Q: What surface does this antibody Fv cover on its target, a bacterial winged helix-turn-helix domain-containing protein?

A: It covers part of the helical region and the C-terminal tail. These structures and binding effects may be plausible, but all are predicted rather than measured.

Q: Here is the target: MDTNLIARNAMRIWQLMNNGTTWCYDKLKRATELSDREINAALGWLAREDTVEILPDPVTQEDTYKVRHYWEGGL

And here is the starting Fv: VH: QVQLQESGPGLVKPSETLSLTCSISGVSVRDVRLSWIRQSPGKGLEWIGYIQYGGGTSYNPSLKSRLTISVDTSKNQFSLKITSVTAADTAVYYCASHRYTPREETVYWGQGTPVTVSS VL: EIVLTQSPATLSVSPGGRASLSCRASQSSSTPVSWYQQKPGQAPRLVIYGDSRLATDISPRFSGSRSGTDFNLTISRMQSGDFAVYFCQQNYNGIVTFGQGTKLEIK

Modelled complex:
């Protein structure tokens, strides 16, 4: 796993989550078919760019993920 | 360099199924949104639908009941099927790939393939 | 569904002139608009996205703007390669629509 792969996975995950909804980790894992190492490296990239929010679920306390600025665009 | 190429029959009989494939190079079908757009002669562009691997599909509501868009990750291709075609489905069909990030948006189009619906 | 209405249908401009193309959305939203250029026999090409952002390798003679539900594409110092059909496009709640096009032709 190198920096190019991390960046590509981050862009893919951001685009996938860009729908105005909150994502749990299991949903990300099912949708991407990526390993835990790959997903968490990509989430770290997005966190560094300030393009993802990571918040605990108020009931389960598990981490949830949401793009920081949802917007509609493209084809 | 990202390249897309449509392929499939140029002539389809009414009531049959239109079936097209888009072959993609330079990017993985897992990493981009994949779209079908058509253009009838002398008319504007009509979006058909898109698919994002792992994220599902979105279809033009006027066509939705007749559409299937699917991805073959092993061949790096995606496909379009439109059932029960009529003369109104005669058009040039384009596939496109879309990458959209907070910093950049890029769209690559295929060259387009004409499809005629005729007896 | 948002309907995008472009005007005029045809615009004649002399080489070196300035073109202003209009696109109006049927509903107010914060959704951005993209602009595509299409020459005869070619696929469309993205020129503006996010209302006003210049696409890669597009001349800064192209600019886009928004005012409410009205969107404009402006092309300054018109060159021969700029005469084409232009479409506005929007993706609202996952449904993509295009304007009907404005033909920009030599005067």
């Amino acid at each position: 796993m190198d920096t190019n792969l991390i960046a590509r996975n981050a862009m893919r995950i951001w685009q996938l989550m860009n729908n105005g909804t909150t994502w749990c980790y299991d949903k990300l894992k099912r949708a991407t078919e990526l390993s835990d190492r790959e997903i968490n490296a990509a989430l770290g990239w997005l966190a560094r760019e300030d393009t993802v929010e990571i918040l605990p679920d108020p009931v389960t306390q598990e981490d949830t993920y949401k793009v920081r600025h949802y917007w509609e665009g493209g084809l | 360099q990202v390249q897309l190429q449509e392929s499939g029959p140029g002539l389809v009989k009414p009531s049959e199924t239109l079936s097209l494939t888009c072959s993609i190079s330079g990017v993985s079908v897992r990493d981009v949104r994949l779209s079908w757009i058509r253009q009838s002669p002398g008319k504007g562009l009509e979006w058909i639908g898109y698919i994002q691997y792992g994220g599902g599909t979105s279809y033009n509501p006027s066509l939705k009941s007749r559409l299937t868009i699917s991805v073959d990750t092993s061949k790096n291709q995606f496909s379009l099927k439109i059932t029960s075609v009529t003369a109104a489905d005669t058009a040039v069909y384009y596939c496109a790939s879309h990458r959209y990030t907070p910093r950049e948006e890029t769209v690559y189009w295929g060259q387009g393939t004409p499809v005629t619906v005729s007896s | 569904e948002i309907v995008l209405t472009q005007s005029p249908a045809t615009l004649s401009v002399s080489p070196g002139g300035r073109a202003s193309l209009s696109c109006r959305a049927s509903q107010s939203s914060s959704t951005p608009v993209s602009w595509y250029q299409q020459k005869p026999g070619q696929a469309p090409r993205l020129v503006i996205y996010g209302d006003s952002r210049l696409a890669t390798d597009i001349s800064p003679r192209f600019s886009g703007s928004r005012s409410g539900t009205d969107f404009n594409l402006t092309i300054s110092r018109m060159q021969s390669g700029d005469f084409a059909v232009y479409f506005c496009q929007q993706n609202y709640n996952g449904i993509v629509t295009f304007g009907q096009g404005t033909k920009l032709e030599i005067k």

How are residues labelled?

A: H: and L: mark the binder's heavy and light chains, and target residues have no prefix. Numbering runs sequentially along each chain. Each mutant is compared with the parent, the best design so far.

Q: The first mutant combines H:Gly54→Pro, H:Tyr100→Val and H:Glu105→Gln. What do they do?

A: In CDR-H2, H:Gly54 grazes Leu16 and Ala31. In CDR-H3, H:Tyr100 rests on Trp14 and Trp71, hydrogen-bonding to Trp71 and, through its backbone, Gln15, while H:Glu105 brushes Gly74. Predicted binding is improved, and this becomes the parent. The proline packs against Ala31, Thr32 and Glu33, the valine keeps the Trp14 and Gln15 contacts, and the glutamine lies near Glu72. Added packing and less negative charge near Glu72 may help, but no substitution can be credited alone.

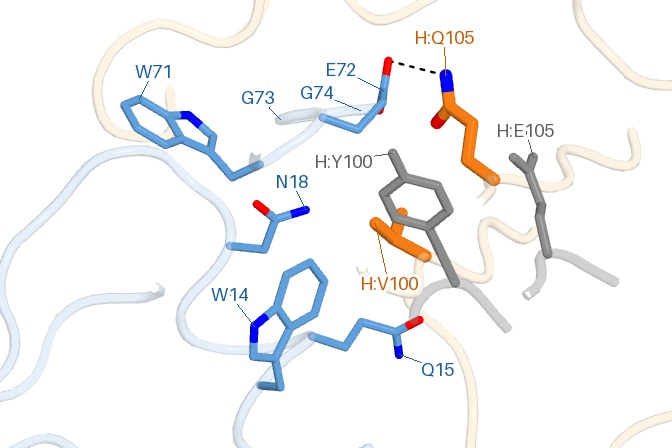
H:Tyr100→Val and H:Glu105→Gln near Trp14, Gln15, Trp71 and Glu72, with old side chains gray, new ones orange and target residues blue. The close-ups each come from a single predicted structure, whose polar contacts are dashed; some don't hold up in repeat predictions, and the text doesn't count them.

Q: What about H:Arg30→Gln, H:His98→Asn and L:Asn93→Thr?

A: H:Arg30, in CDR-H1, bonds to Arg12 through its backbone. H:His98, in CDR-H3, touches Gly74 and bonds to Leu75's backbone. L:Asn93, in CDR-L3, makes a backbone pairing with Asn19 and touches Thr21. The mutant underperforms in silico and is dropped. All these contacts survive, but H:Arg33 and H:Gln52 lose hydrogen bonds to Asn18 and Gln15 respectively, so the cost may be indirect.

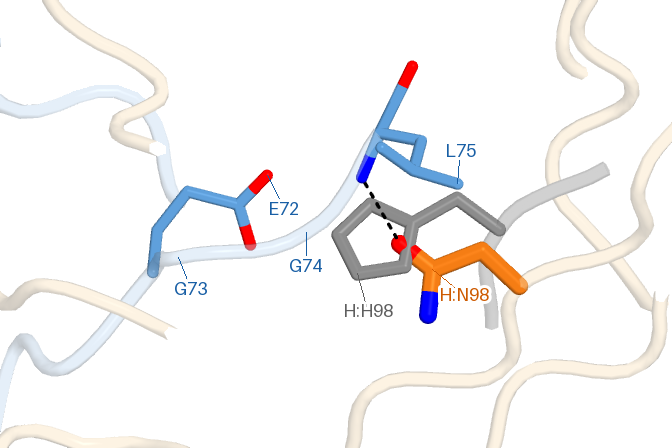
H:His98→Asn beside Gly73, Gly74 and Leu75.

Q: And L:Asn91→Val alone?

A: This CDR-L3 asparagine hydrogen-bonds to Gly74's backbone. Predicted binding is improved, so the valine is kept. It packs against Asn19 and Gly74. Close nonpolar contact apparently suits this spot, even though several hydrogen bonds disappear.

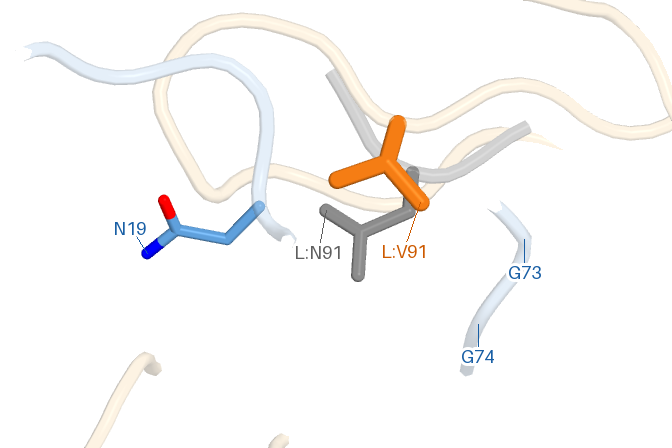
L:Asn91→Val among Asn19, Gly73 and Gly74.

Q: How do L:Ser34→Phe and L:Tyr49→Arg fare?

A: L:Ser34, in CDR-L1, skims Gly73, and the framework residue L:Tyr49 skims Trp71. Predicted binding is essentially unchanged, and the parent stays. The phenylalanine covers Glu72 through Gly74, and the arginine forms a salt bridge with Glu72. However, H:Ser35 and H:Trp47 lose contacts with Leu75, perhaps cancelling those gains.

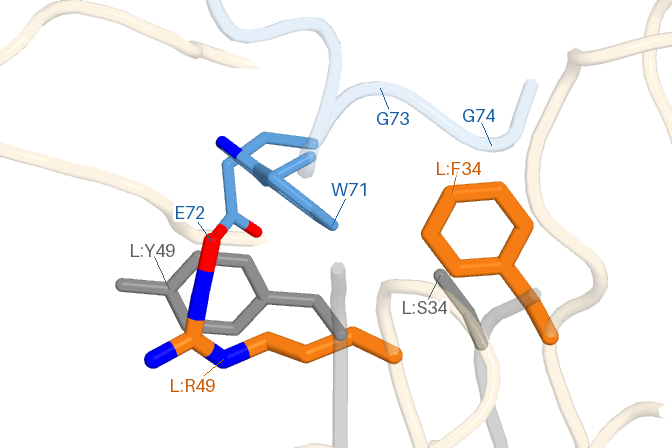
L:Ser34→Phe and L:Tyr49→Arg along Trp71, Glu72, Gly73 and Gly74.

Q: What happens with H:Arg30→Trp, H:Arg33→Tyr and H:Val100→His?

A: H:Arg30 now only grazes Arg12. H:Arg33, also in CDR-H1, bonds to the backbones of Gln15 and Asn18. H:Val100 packs on Trp14 and Gln15, with a backbone bond to the latter. Predicted binding is sharply reduced, and the mutant is discarded. No reliable pose emerges, so new contacts are unknown. Losing H:Arg33's hydrogen bonds is one possible cause, as is crowding by the rings.

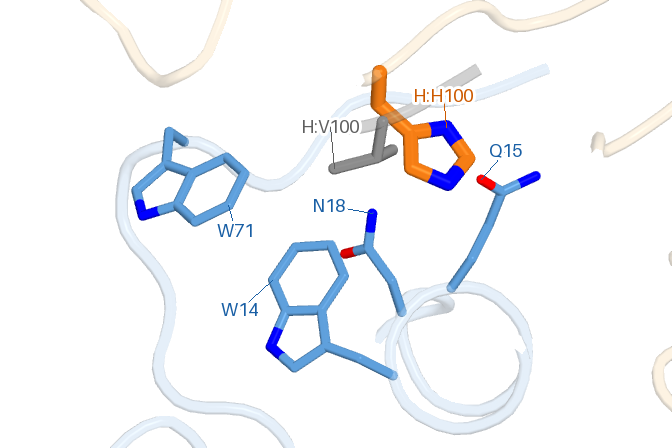
H:Val100→His, laid onto the parent's pose, near Trp14, Gln15, Asn18 and Trp71.

Q: What does H:His98→Gln do?

A: In this parent, the histidine touches Gly74 and bonds to Gly73's backbone. The mutant performs about equally in silico and is not kept. Glutamine still touches Gly74 but bonds to Leu75's backbone instead, which looks like an even trade.

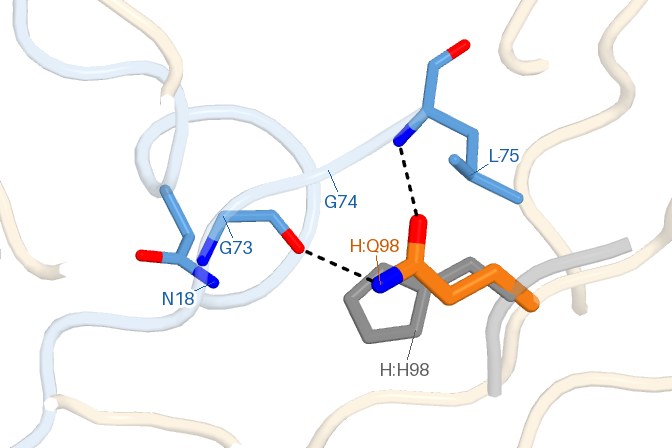
H:His98→Gln near Asn18, Gly73, Gly74 and Leu75.

Q: And removing a side chain, with L:Asn93→Gly?

A: The asparagine has only glancing contact with Asn19, Gly20 and Thr21. Predicted binding is about unchanged, so it stays. Glycine makes a backbone-to-backbone hydrogen bond with Gly20, suggesting that the main chain does the work here.

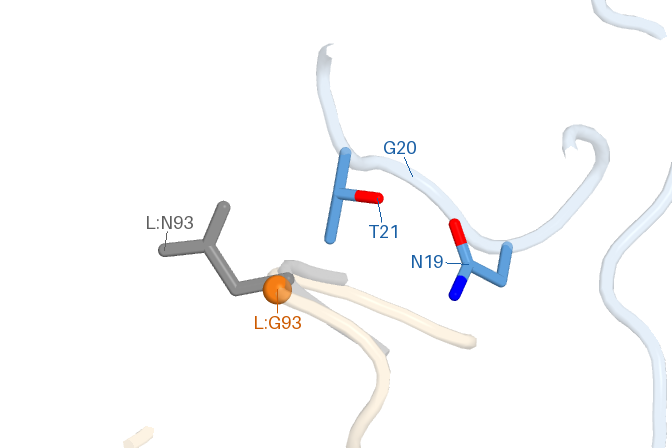
L:Asn93→Gly beside Asn19, Gly20 and Thr21.

Q: What comes of H:Ser35→Asn?

A: This CDR-H1 serine touches the target's terminal Leu75 and bonds to its backbone. The mutant outperforms the parent in silico and replaces it. Asparagine keeps the packing without the bond. Elsewhere, H:His98 bonds to Leu75's backbone, H:Arg33 packs on Gln15 and H:Arg30 regains its Arg12 bond, while H:Trp47 and H:Tyr50 lose Leu75 contacts. The benefit may come from this resettling, though the contacts give no clear explanation.

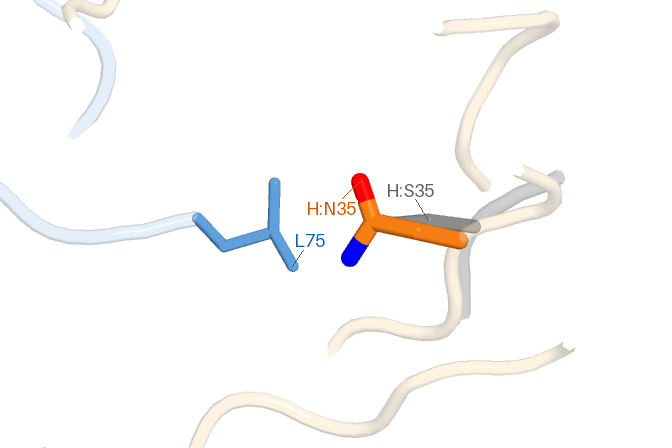
H:Ser35→Asn next to Leu75.

Q: How about L:Arg53→Lys with L:Asn93→Ile?

A: L:Arg53, in CDR-L2, lies against Tyr70, and L:Asn93 pairs its backbone with Gly20. This mutant underperforms badly in silico and is set aside. Its pose is too uncertain to read. A branched isoleucine might hinder the backbone pairing, but this mutant cannot separate the two substitutions.

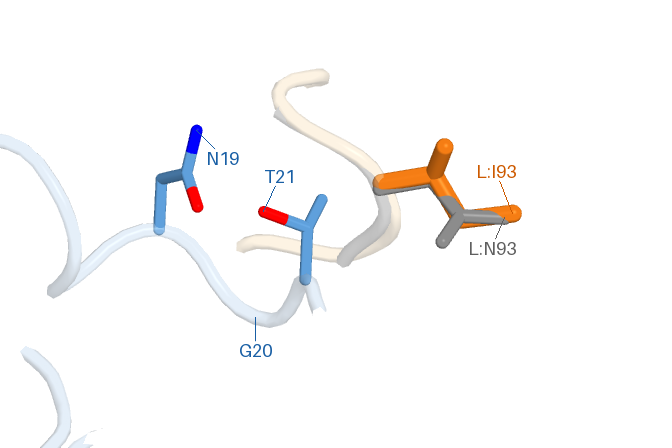
L:Asn93→Ile, laid onto the parent's pose, by Asn19, Gly20 and Thr21.

Q: What is the effect of H:His98→Met and L:Tyr49→Gly?

A: H:His98 packs on Gly74 and Leu75 and bonds to Leu75's backbone, while L:Tyr49 has no consistent target contact. Predicted binding is improved, and both are carried forward. Methionine keeps only the Gly74 contact, and glycine just brushes Trp71. Yet H:Gln105, L:Leu46 and L:Arg53 all gain packing on Trp71. Removing the tyrosine ring may make room for that tryptophan, although neither substitution is tested alone.

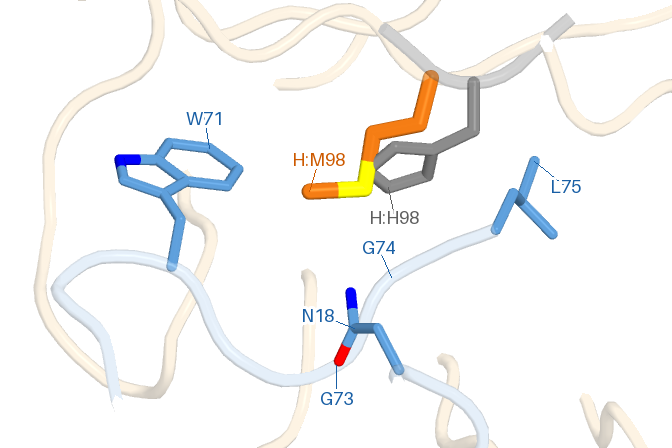
H:His98→Met near Trp71, Gly73, Gly74 and Leu75.

Q: And H:Val32→Ile with L:Arg53→Lys?

A: H:Val32, in CDR-H1, grazes Gln15, and L:Arg53 packs on Tyr70 and Trp71. The result is roughly unchanged predicted binding, so the parent stands. Both replacements keep those contacts, as suits such similar side chains. The tolerated lysine makes L:Ile93 the likelier cause of the earlier drop, though the parent differs.

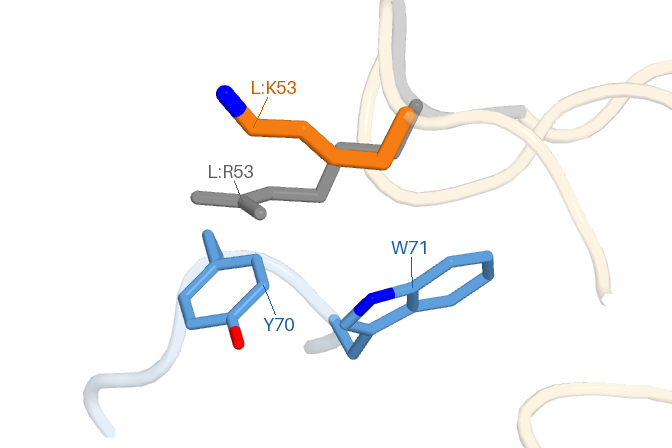
L:Arg53→Lys against Tyr70 and Trp71.

Q: What if H:Pro54→Gly, H:Gln105→Glu and L:Val91→Asn restore their starting residues?

A: H:Pro54 packs on Thr32 and Glu33, H:Gln105 on Trp71, and L:Val91 on Asn19 and Gly73. Predicted binding is greatly reduced, and the reversions are rejected. No dependable pose forms. Lost packing and renewed negative charge near Glu72 could both contribute, but their shares are unknown.

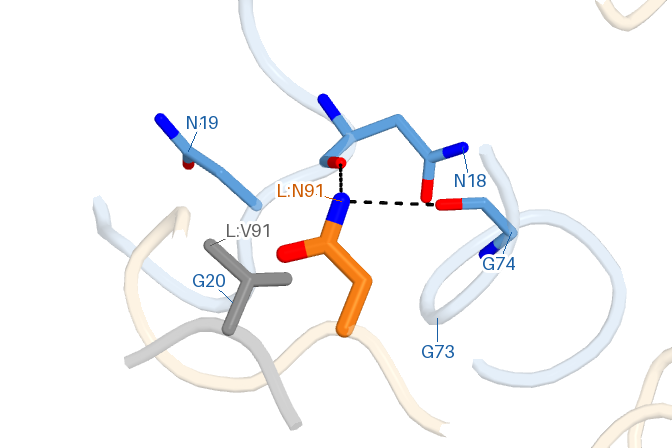
L:Val91→Asn amid Asn19, Gly20, Gly73 and Gly74.

Q: What does H:Tyr50→Phe change?

A: It removes the hydroxyl of a CDR-H2 tyrosine that hydrogen-bonds to Asn19. In silico, the mutant underperforms by a wide margin, so tyrosine stays. Phenylalanine holds no lasting target contact, and H:Gln52 loses its bonds to the backbones of Arg12 and Leu16. The hydroxyl probably helps position the whole loop.

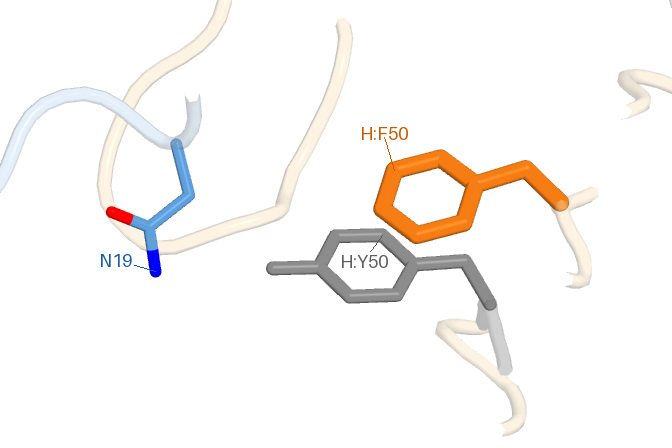
H:Tyr50→Phe beside Asn19.

Q: What about H:Pro54→Tyr and L:Arg53→Phe?

A: The proline sits against Thr32 and Glu33, and the arginine against Tyr70 and Trp71. Predicted binding is strongly reduced, and neither substitution is kept. Without a trustworthy pose, the cause is uncertain. Tyrosine may be too bulky and free a loop that proline restrains, or phenylalanine may fit poorly where long, flexible, charged side chains do.

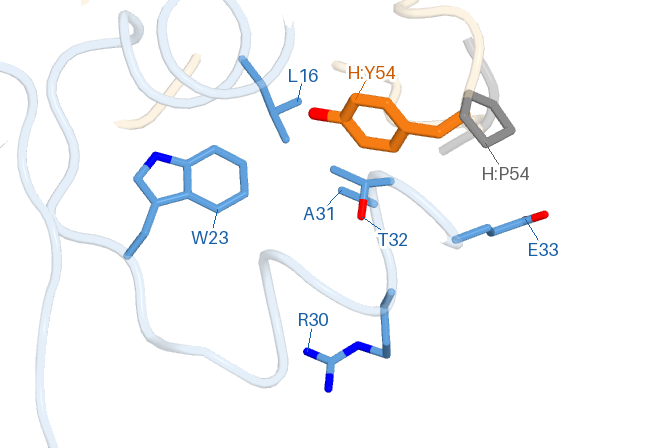
H:Pro54→Tyr, laid onto the parent's pose, near Leu16, Ala31, Thr32 and Glu33.

Q: And H:Arg30→Trp by itself?

A: The arginine bonds to Arg12 through its backbone. The mutant underperforms heavily in silico and is dropped. Tryptophan keeps that bond, but H:Asp31 loses its salt bridge with Arg8, H:Arg33 its packing on Gln15, and H:Tyr50 its bond to Asn19. The large ring seems to disturb its neighbours, and may also have contributed to the earlier triple mutant's drop.

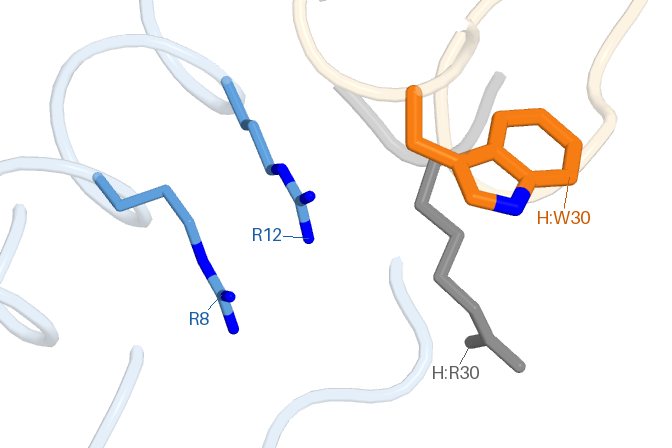
H:Arg30→Trp near Arg8 and Arg12.

Q: Which design is best overall?

A: The last parent, carrying H:Ser35→Asn, H:Gly54→Pro, H:His98→Met, H:Tyr100→Val, H:Glu105→Gln, L:Tyr49→Gly and L:Asn91→Val. It far outperforms the start in silico, with a confidently predicted interface.

Its sequence is: VH: QVQLQESGPGLVKPSETLSLTCSISGVSVRDVRLNWIRQSPGKGLEWIGYIQYPGGTSYNPSLKSRLTISVDTSKNQFSLKITSVTAADTAVYYCASMRVTPREQTVYWGQGTPVTVSS VL: EIVLTQSPATLSVSPGGRASLSCRASQSSSTPVSWYQQKPGQAPRLVIGGDSRLATDISPRFSGSRSGTDFNLTISRMQSGDFAVYFCQQVYNGIVTFGQGTKLEIK

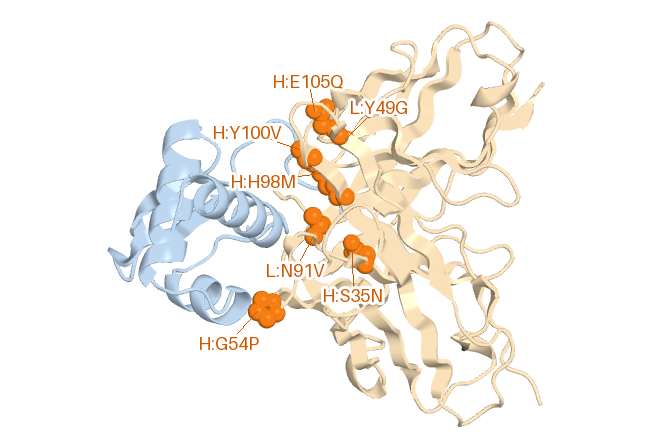
The final complex, with the target pale blue, the binder pale orange and side chains that differ from the start as orange spheres.

Q: What does this target want from a binder?

A: The predictions favor close packing around the tail. H:Asn35, H:Ile37, L:Gln89 and L:Val96 surround Leu75, while L:Val91 and H:Met98 lay nonpolar side chains against Gly73 and Gly74. Trp71 meets H:Val100, H:Gln105, L:Leu46 and L:Arg53, where lysine also serves, and seems to benefit from space at L:Gly49.

Along the helix and the loop after it, they favor polar partners: H:Asp31 for salt bridges with Arg8 and Arg12, H:Arg33 and H:Gln52 for the target's backbone, and the H:Tyr50 hydroxyl for Asn19. Compact H:Pro54 suits Thr32 and Glu33, and L:Asn93 appears to matter mainly through its backbone.

They argue against removing that hydroxyl, replacing H:Arg30 with tryptophan, or reverting H:Pro54, H:Gln105 and L:Val91 together. Less certainly, they disfavor isoleucine at L:93 and aromatic rings at H:54 or L:53, each seen only in combination.